Client: A proline sits in a helix of my target, beside the loops and strands that make up the binding site. The protein is a transcription elongation factor GreA/GreB C-terminal domain-containing protein from unclassified Elusimicrobiota, and I have a 65-residue minibinder designed against it.

The target sequence is: MSRAFVKEDTDDAGEPVKRQASGRPNYVTPAGLEALRAKASELTWRRAELVSKQRLDEPRGFDLRQAELDLEYYEAQLKRAILVDNRGLQATDVRFGATVQVREQDGAAREYIIVGEDEADPAAGKLNWGSPLAAALLGASAGARVALQRKGGAVQLEIISVSYPGAQPESGNLP

The starting binder is: MKFKKIEDLTEEQKEAVFDIIFEFLPPMNEEEKKEFKKKFLASPKGQEILLKVANQHKNLIKKSQ

The two are predicted to dock like this:
Amino acid sequence: MSRAFVKEDTDDAGEPVKRQASGRPNYVTPAGLEALRAKASELTWRRAELVSKQRLDEPRGFDLRQAELDLEYYEAQLKRAILVDNRGLQATDVRFGATVQVREQDGAAREYIIVGEDEADPAAGKLNWGSPLAAALLGASAGARVALQRKGGAVQLEIISVSYPGAQPESGNLP
Amino acid sequence: MKFKKIEDLTEEQKEAVFDIIFEFLPPMNEEEKKEFKKKFLASPKGQEILLKVANQHKNLIKKSQ
């Protein structure tokens, strides 16, 4: 039973990475829903291509197994997706899909966008709605100060403005 | 002053940048954070993102002196 002979030349024995969804509602923005559809379509084509090259007498290759797991993830996310379309909303409180201008503890103004779990992108300011920063912002209004727990203690952040894509620009001084 | 490569950041600065990144993501336990940092630092794309976040948040990461 022992494997006295060991293959040395290839080690794609790394398991394909299975993505894990959160146990929370899968809220998505309109752009997020389209991105999920595009990703599932891309992976469907990728899997078909890899299947066409798979030899019948060989184990499934790493790339094929990875594509299958990825496709399973995105199809499941699409099936459980809950579209939240707040485009055009004229609200000043932070809800899903809001663009929020925030004065940080260092005095800098930064822009954050509240998005779904598959849309998060720290470099682009896109916050998973379930993150600590999003939790501090959600439900607050423009002008409010909110507390966020960071290393070194709670800090206060000021919400400068709240807007939604496609909202009419403010025209408060027009007759 | 711009960070151009990972070596421009001290270990303390890298930790501060990861703390910022984690504020965009759902809560993780300490083992999950450790694994995330390991994978992120091993990835060229992860390094690129880390540098972008560092440069966007220079005032929030403490300088080593």

Consultant: That proline is the target's P122. The binder's first helix sets I21 and F24 against it, and the third helix adds V53. The binder's F24 also pairs its backbone with the target's N128, while D19 and E23 form salt bridges with the target's K151 and R150. All structures and binding effects here are a model's presumably reasonable guesses, not measurements. Each variant is compared with the reference, meaning the best design so far.

Client: What does P26R do, in the loop after the binder's first helix?

Consultant: It is predicted to be advantageous. The proline rests against the target's N128, whereas the arginine only grazes it, so the contacts don't explain the gain. Removing proline may give the loop useful freedom. R26 is carried into the new reference.

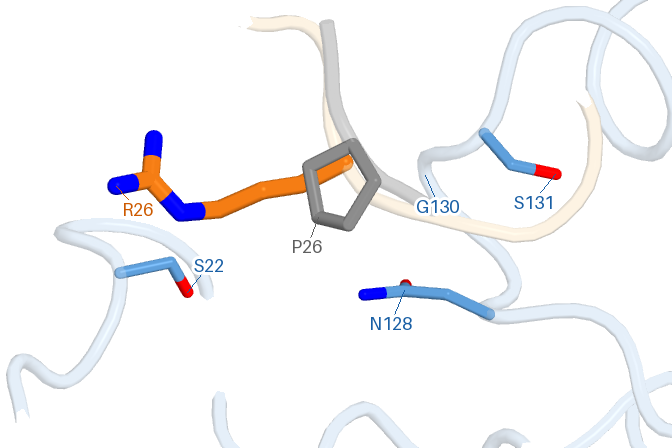
P26R beside target S22, N128, G130 and S131, with the old side chain gray, the new one orange and target residues blue. In every panel, a dashed line is a polar contact in that particular model; the text follows the consensus of the predictions, so the two can differ.

Client: And L25Y/L60E, in that loop and the third helix?

Consultant: Expect a much stronger binder. L25 only skims the target around P122, but the larger tyrosine ring settles against target R3, A120 and P122. The pose shifts: binder F24 gains target K126, P27 gains P132 and I49 gains P122, although E23 loses a backbone hydrogen bond with L133. E60 lands near the target's similarly charged D106, so tyrosine seems the likelier contributor, but the pair doesn't separate them. Both changes join the reference.

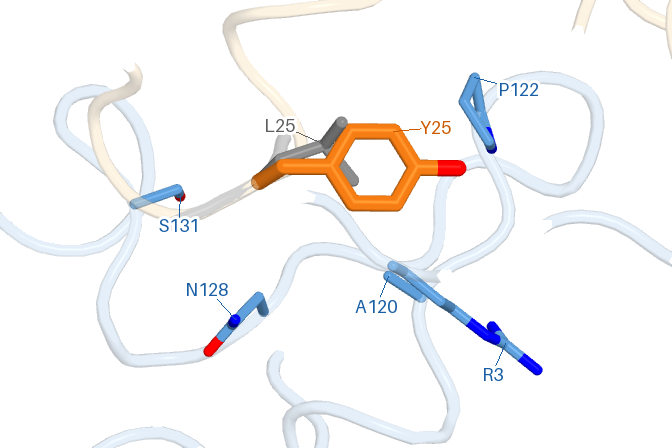
L25Y with target R3, A120, P122, N128 and S131.

Client: What about R26N?

Consultant: The prediction is that it is very damaging. R26 lightly brushes target S22, N128, G130 and S131. With asparagine the pose shifts, leaving only a faint touch on target E75. Arginine's length or charge may help position the loop, though such light contacts hardly account for the size of the loss.

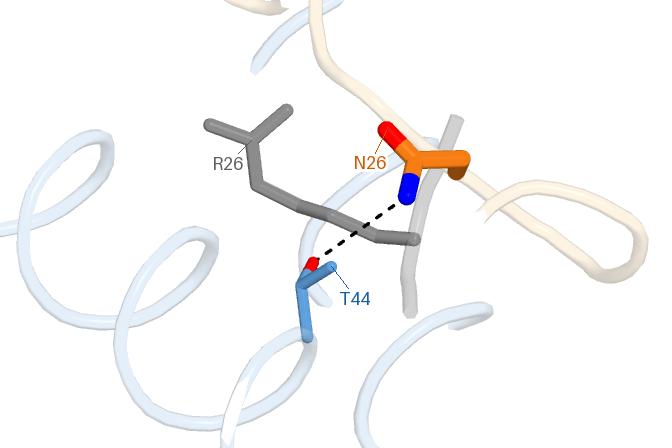
R26N near target T44, with the reference binder overlaid on the variant's pose.

Client: How does M28S/H57R fare?

Consultant: It is expected to be a far weaker binder. Loop position 28 makes no lasting contact either way. In the third helix, H57 lies against the target's R110 and hydrogen bonds to it. R57 bonds to target Y112 instead and puts positive charge beside R110, while binder Q56 loses its backbone hydrogen bond to R110. Repulsion is plausible, but M28S could contribute too.

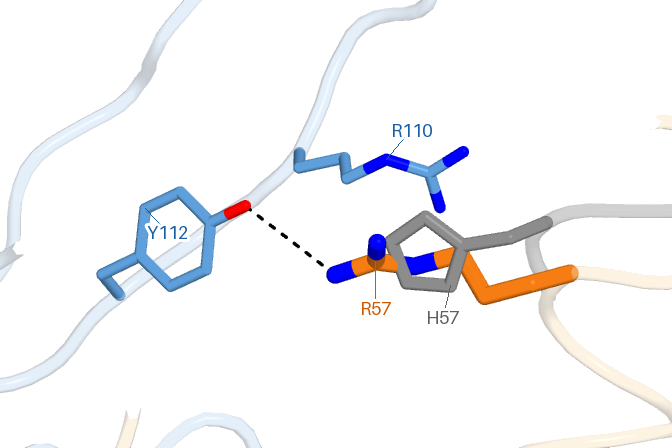
H57R with target R110 and Y112.

Client: What happens with F40Q/K45N, in the second and third helices?

Consultant: This pair is predicted to be tolerated, with no real gain. Neither position holds on to the target before or after. The pose shifts and binder I49 leaves target P122, apparently at little cost. The reference stays.

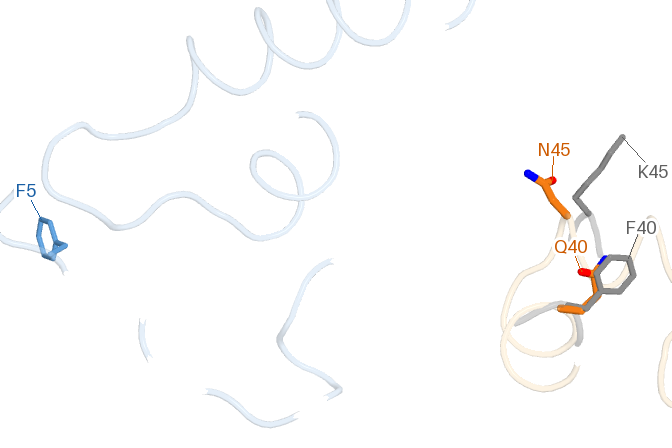
F40Q and K45N, with target F5.

Client: And Y25L/F36L?

Consultant: Together they are predicted to be very harmful. The binder adopts a different pose, with position 25 leaving target R3, A120 and P122 for L71. Position 36 in the second helix, previously free of the target, now meets T44. Losing the tyrosine may unseat the loop, although the other change could also disturb the binder's own packing.

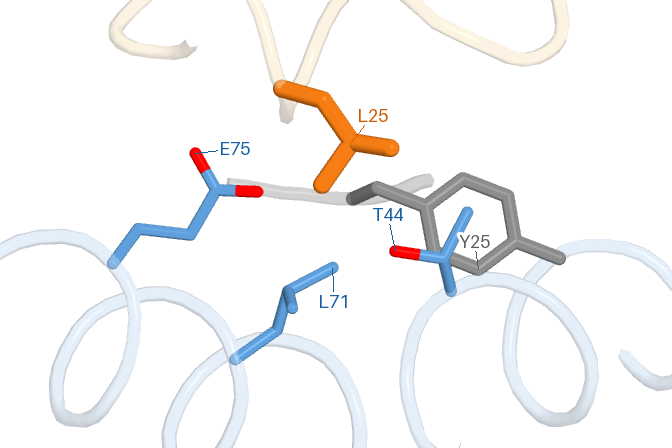
Y25L with target T44, L71 and E75, with the reference binder overlaid on the variant's pose.

Client: What does H57D do by itself?

Consultant: It is predicted to be severely damaging. Aspartate forms a salt bridge with the target's R110, but the histidine's ring contact goes, as does binder Q56's backbone hydrogen bond to R110. Both replacements at 57 lose that bond despite their opposite charges, which suggests that histidine's fit matters more than charge pairing.

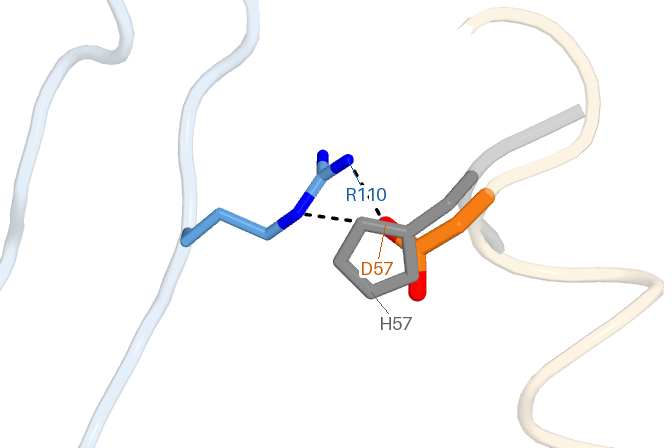
H57D with target R110.

Client: How about F24L/K39N?

Consultant: A much weaker binder is expected, and the model cannot place it reliably. In the reference, F24 nestles among target Y112, P122, G125, K126 and L127, while K39 in the second helix leans on target K7. Leucine probably fills the ring's space poorly, but the two changes aren't separated.

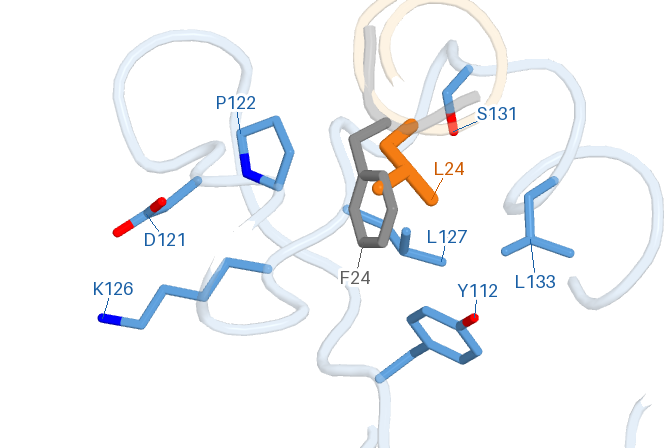
F24L with target Y112, D121, P122, K126, L127, S131 and L133.

Client: And A16F/K37R, in the first and second helices?

Consultant: These are predicted to be harmless, leaving things about level. Neither position engages the target in either form, so the added bulk has nothing there to grip.

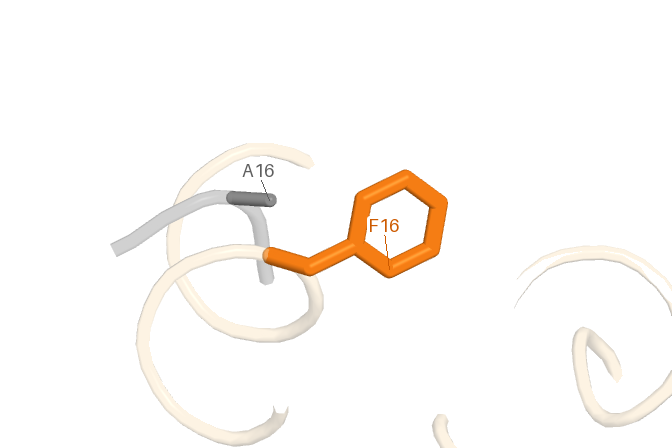
A16F, with no target residue close enough to draw.

Client: What about P27M, in the loop?

Consultant: That change is predicted to be highly damaging. The binder's P27 sits against the target's P132, and with methionine no dependable binding position emerges. Proline offers both a compact nonpolar ring and a restrained backbone, and a flexible methionine may replace neither.

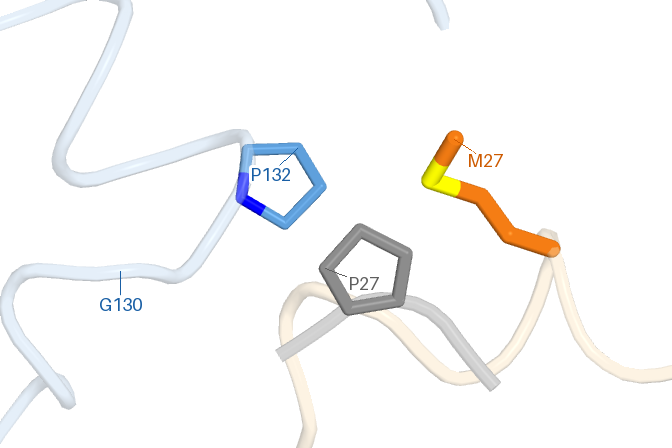
P27M with target G130 and P132, with the variant overlaid on the reference pose.

Client: How does E23D/F24Y do at the end of the first helix?

Consultant: It is expected to bind far more weakly. Y24 keeps the phenylalanine's contacts. D23 keeps the backbone hydrogen bond to target S131 and the salt bridge to R150, but now lies against L133 instead of along R150. Binder E60 gains a salt bridge to R150 while nearing the target's acidic E104. These differences don't clearly explain the loss. The shorter acid or a poorly accommodated hydroxyl could be responsible.

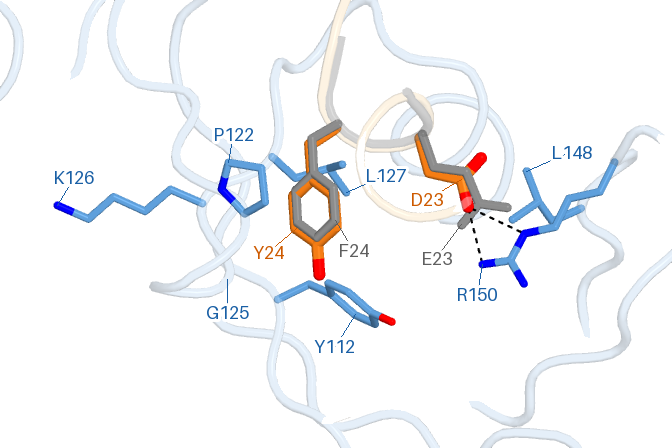
F24Y and E23D with target Y112, P122, G125, K126, L127, L148 and R150.

Client: And Y25H/V53R?

Consultant: The pair is predicted to be very harmful, and its placement on the target becomes uncertain. Both Y25 and the third helix's V53 normally touch target P122. A smaller, more polar ring and a long charged side chain may suit that nonpolar surface badly, though neither can be singled out.

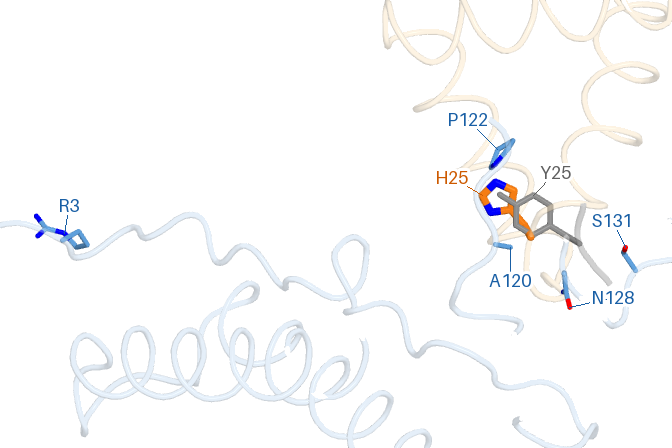
Y25H with target R3, A120, P122, N128 and S131.

Client: What does F22Y do in the first helix?

Consultant: It is predicted to be tolerated, with little difference. Although close in sequence to the interface residues, neither ring makes a persistent target contact, so the hydroxyl has no evident partner there.

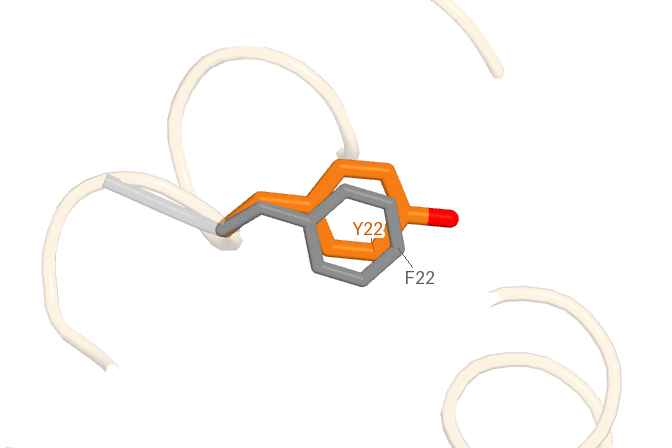
F22Y, with no target residue near enough to show.

Client: And A16F alone?

Consultant: Binding is expected to stay about the same. As when paired with K37R, the phenylalanine finds no hold on the target, and it isn't carried forward.

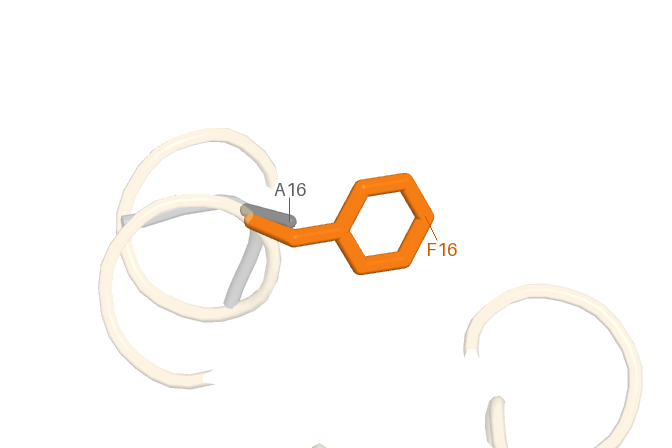
A16F, with no target residue within drawing range.

Client: What about F24E/I49M?

Consultant: This variant is expected to be a much weaker binder, in a different pose. E24 keeps the backbone pairing with target N128, but abandons the pocket by Y112 and P122 for hydrogen bonds with S131 and L133 and a salt bridge with R150. In the third helix, M49 touches target P122 and A123 just as I49 does. The likelier problem is that the polar contacts cannot replace the ring's packing.

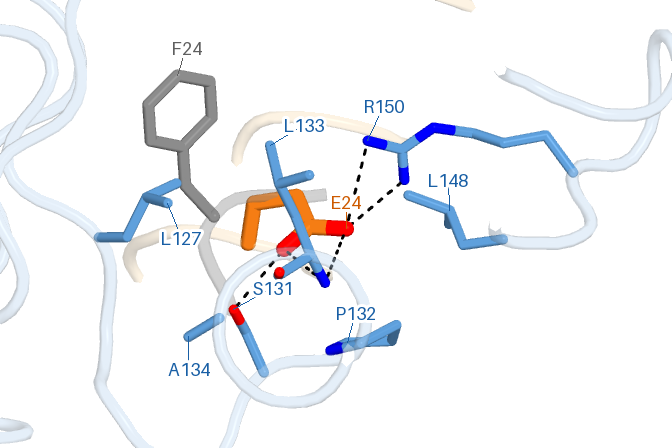
F24E with target L127, S131, P132, L133, A134, L148 and R150.

Client: How does R26N/K45L turn out?

Consultant: It is predicted to be severely damaging, with no trustworthy arrangement on the target. K45 has no regular target partner to lose, whereas R26 brushes the surface near N128. Since R26N alone is also very damaging in the predictions, it could well account for this result.

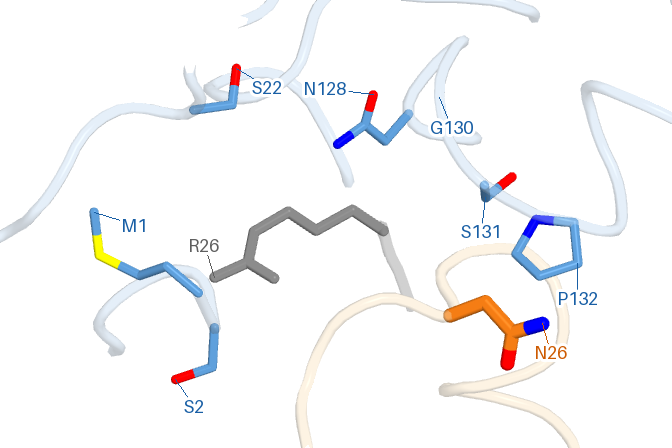
R26N with target M1, S2, S22, N128, G130, S131 and P132, with the variant overlaid on the reference pose.

Client: And Y25L/K45E?

Consultant: The predicted effect is strongly harmful, even though E45 gains a salt bridge with target R3. Leucine again only skims the area around P122. The pose shifts, and binder F24, P27 and I49 lose the contacts with target K126, P132 and P122 that arrived with L25Y/L60E. E60 is still present, which points to tyrosine as their support, though K45E clouds the comparison.

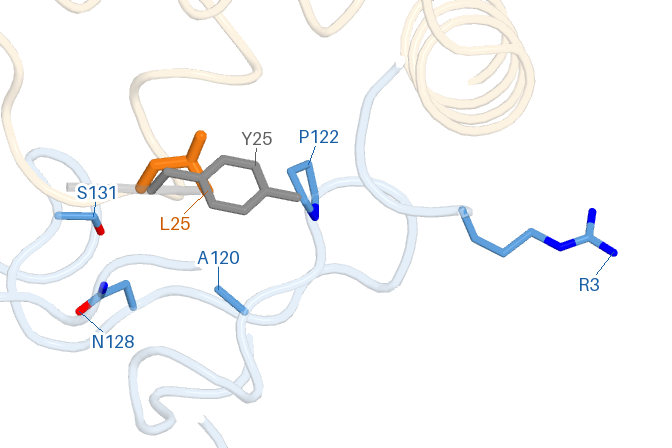
Y25L with target R3, A120, P122, N128 and S131.

Client: What does F24A do?

Consultant: Expect a far weaker binder, one the model cannot position with confidence. A methyl group cannot fill the space among target Y112, P122 and L127. This change stands alone, so it is the clearest evidence that the F24 side chain anchors the interface.

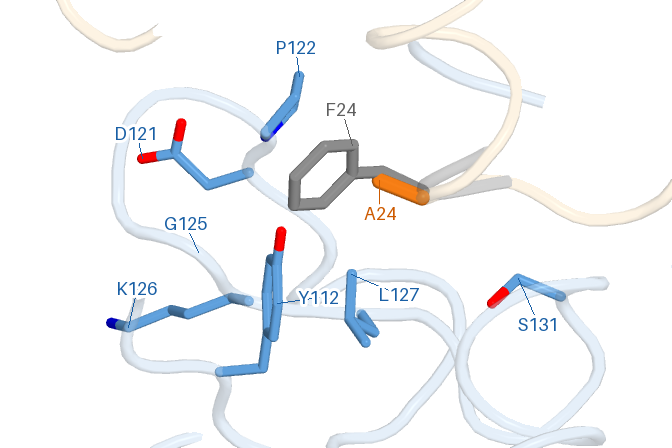
F24A with target Y112, D121, P122, G125, K126, L127 and S131.

Client: And F40I/A42V, in the second helix?

Consultant: They are predicted to be harmless but no help. Neither position has a stable target contact before or after. As with F40Q/K45N, the pose shifts and binder I49 leaves target P122, suggesting that this contact is dispensable.

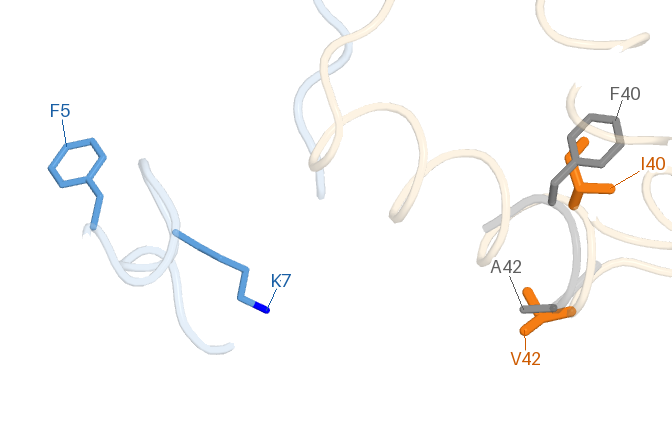
F40I and A42V, with target F5 and K7.

Client: Which design is best overall?

Consultant: The one carrying L25Y/P26R/L60E. It is expected to be a much stronger binder than the starting design, and its interface is modelled with confidence.

Its sequence is: MKFKKIEDLTEEQKEAVFDIIFEFYRPMNEEEKKEFKKKFLASPKGQEILLKVANQHKNEIKKSQ

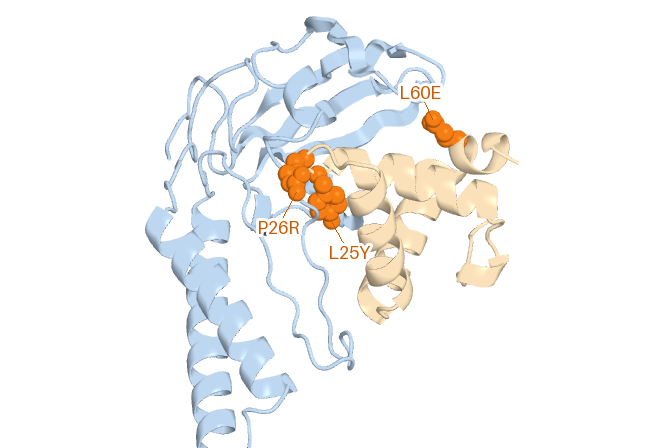
The final complex, with the target pale blue, the binder pale orange and side chains that differ from the start as orange spheres.

Client: So what does this target want from a binder?

Consultant: The predictions favor close packing around the target's P122. That means phenylalanine at binder position 24, filling the pocket by Y112 and L127 while its backbone pairs with N128, and tyrosine at 25, spanning R3, A120 and P122. Nonpolar I21 and V53 complete the patch. In the loop they favor arginine at 26, for unclear reasons, and proline at 27 against target P132.

Around that core, the favored design keeps the binder's D19 and E23 opposite target K151 and R150, and Q56 and H57 against R110. E60 comes along without evidence of its own benefit. Binder positions 16, 22, 37, 40 and 42 tolerate the changes tried but offer no gain.

The predictions argue against shrinking the rings at 24 and 25, asparagine at 26, methionine at 27 and either charge at 57. Above all, they argue against giving up a well-fitted ring for a new salt bridge.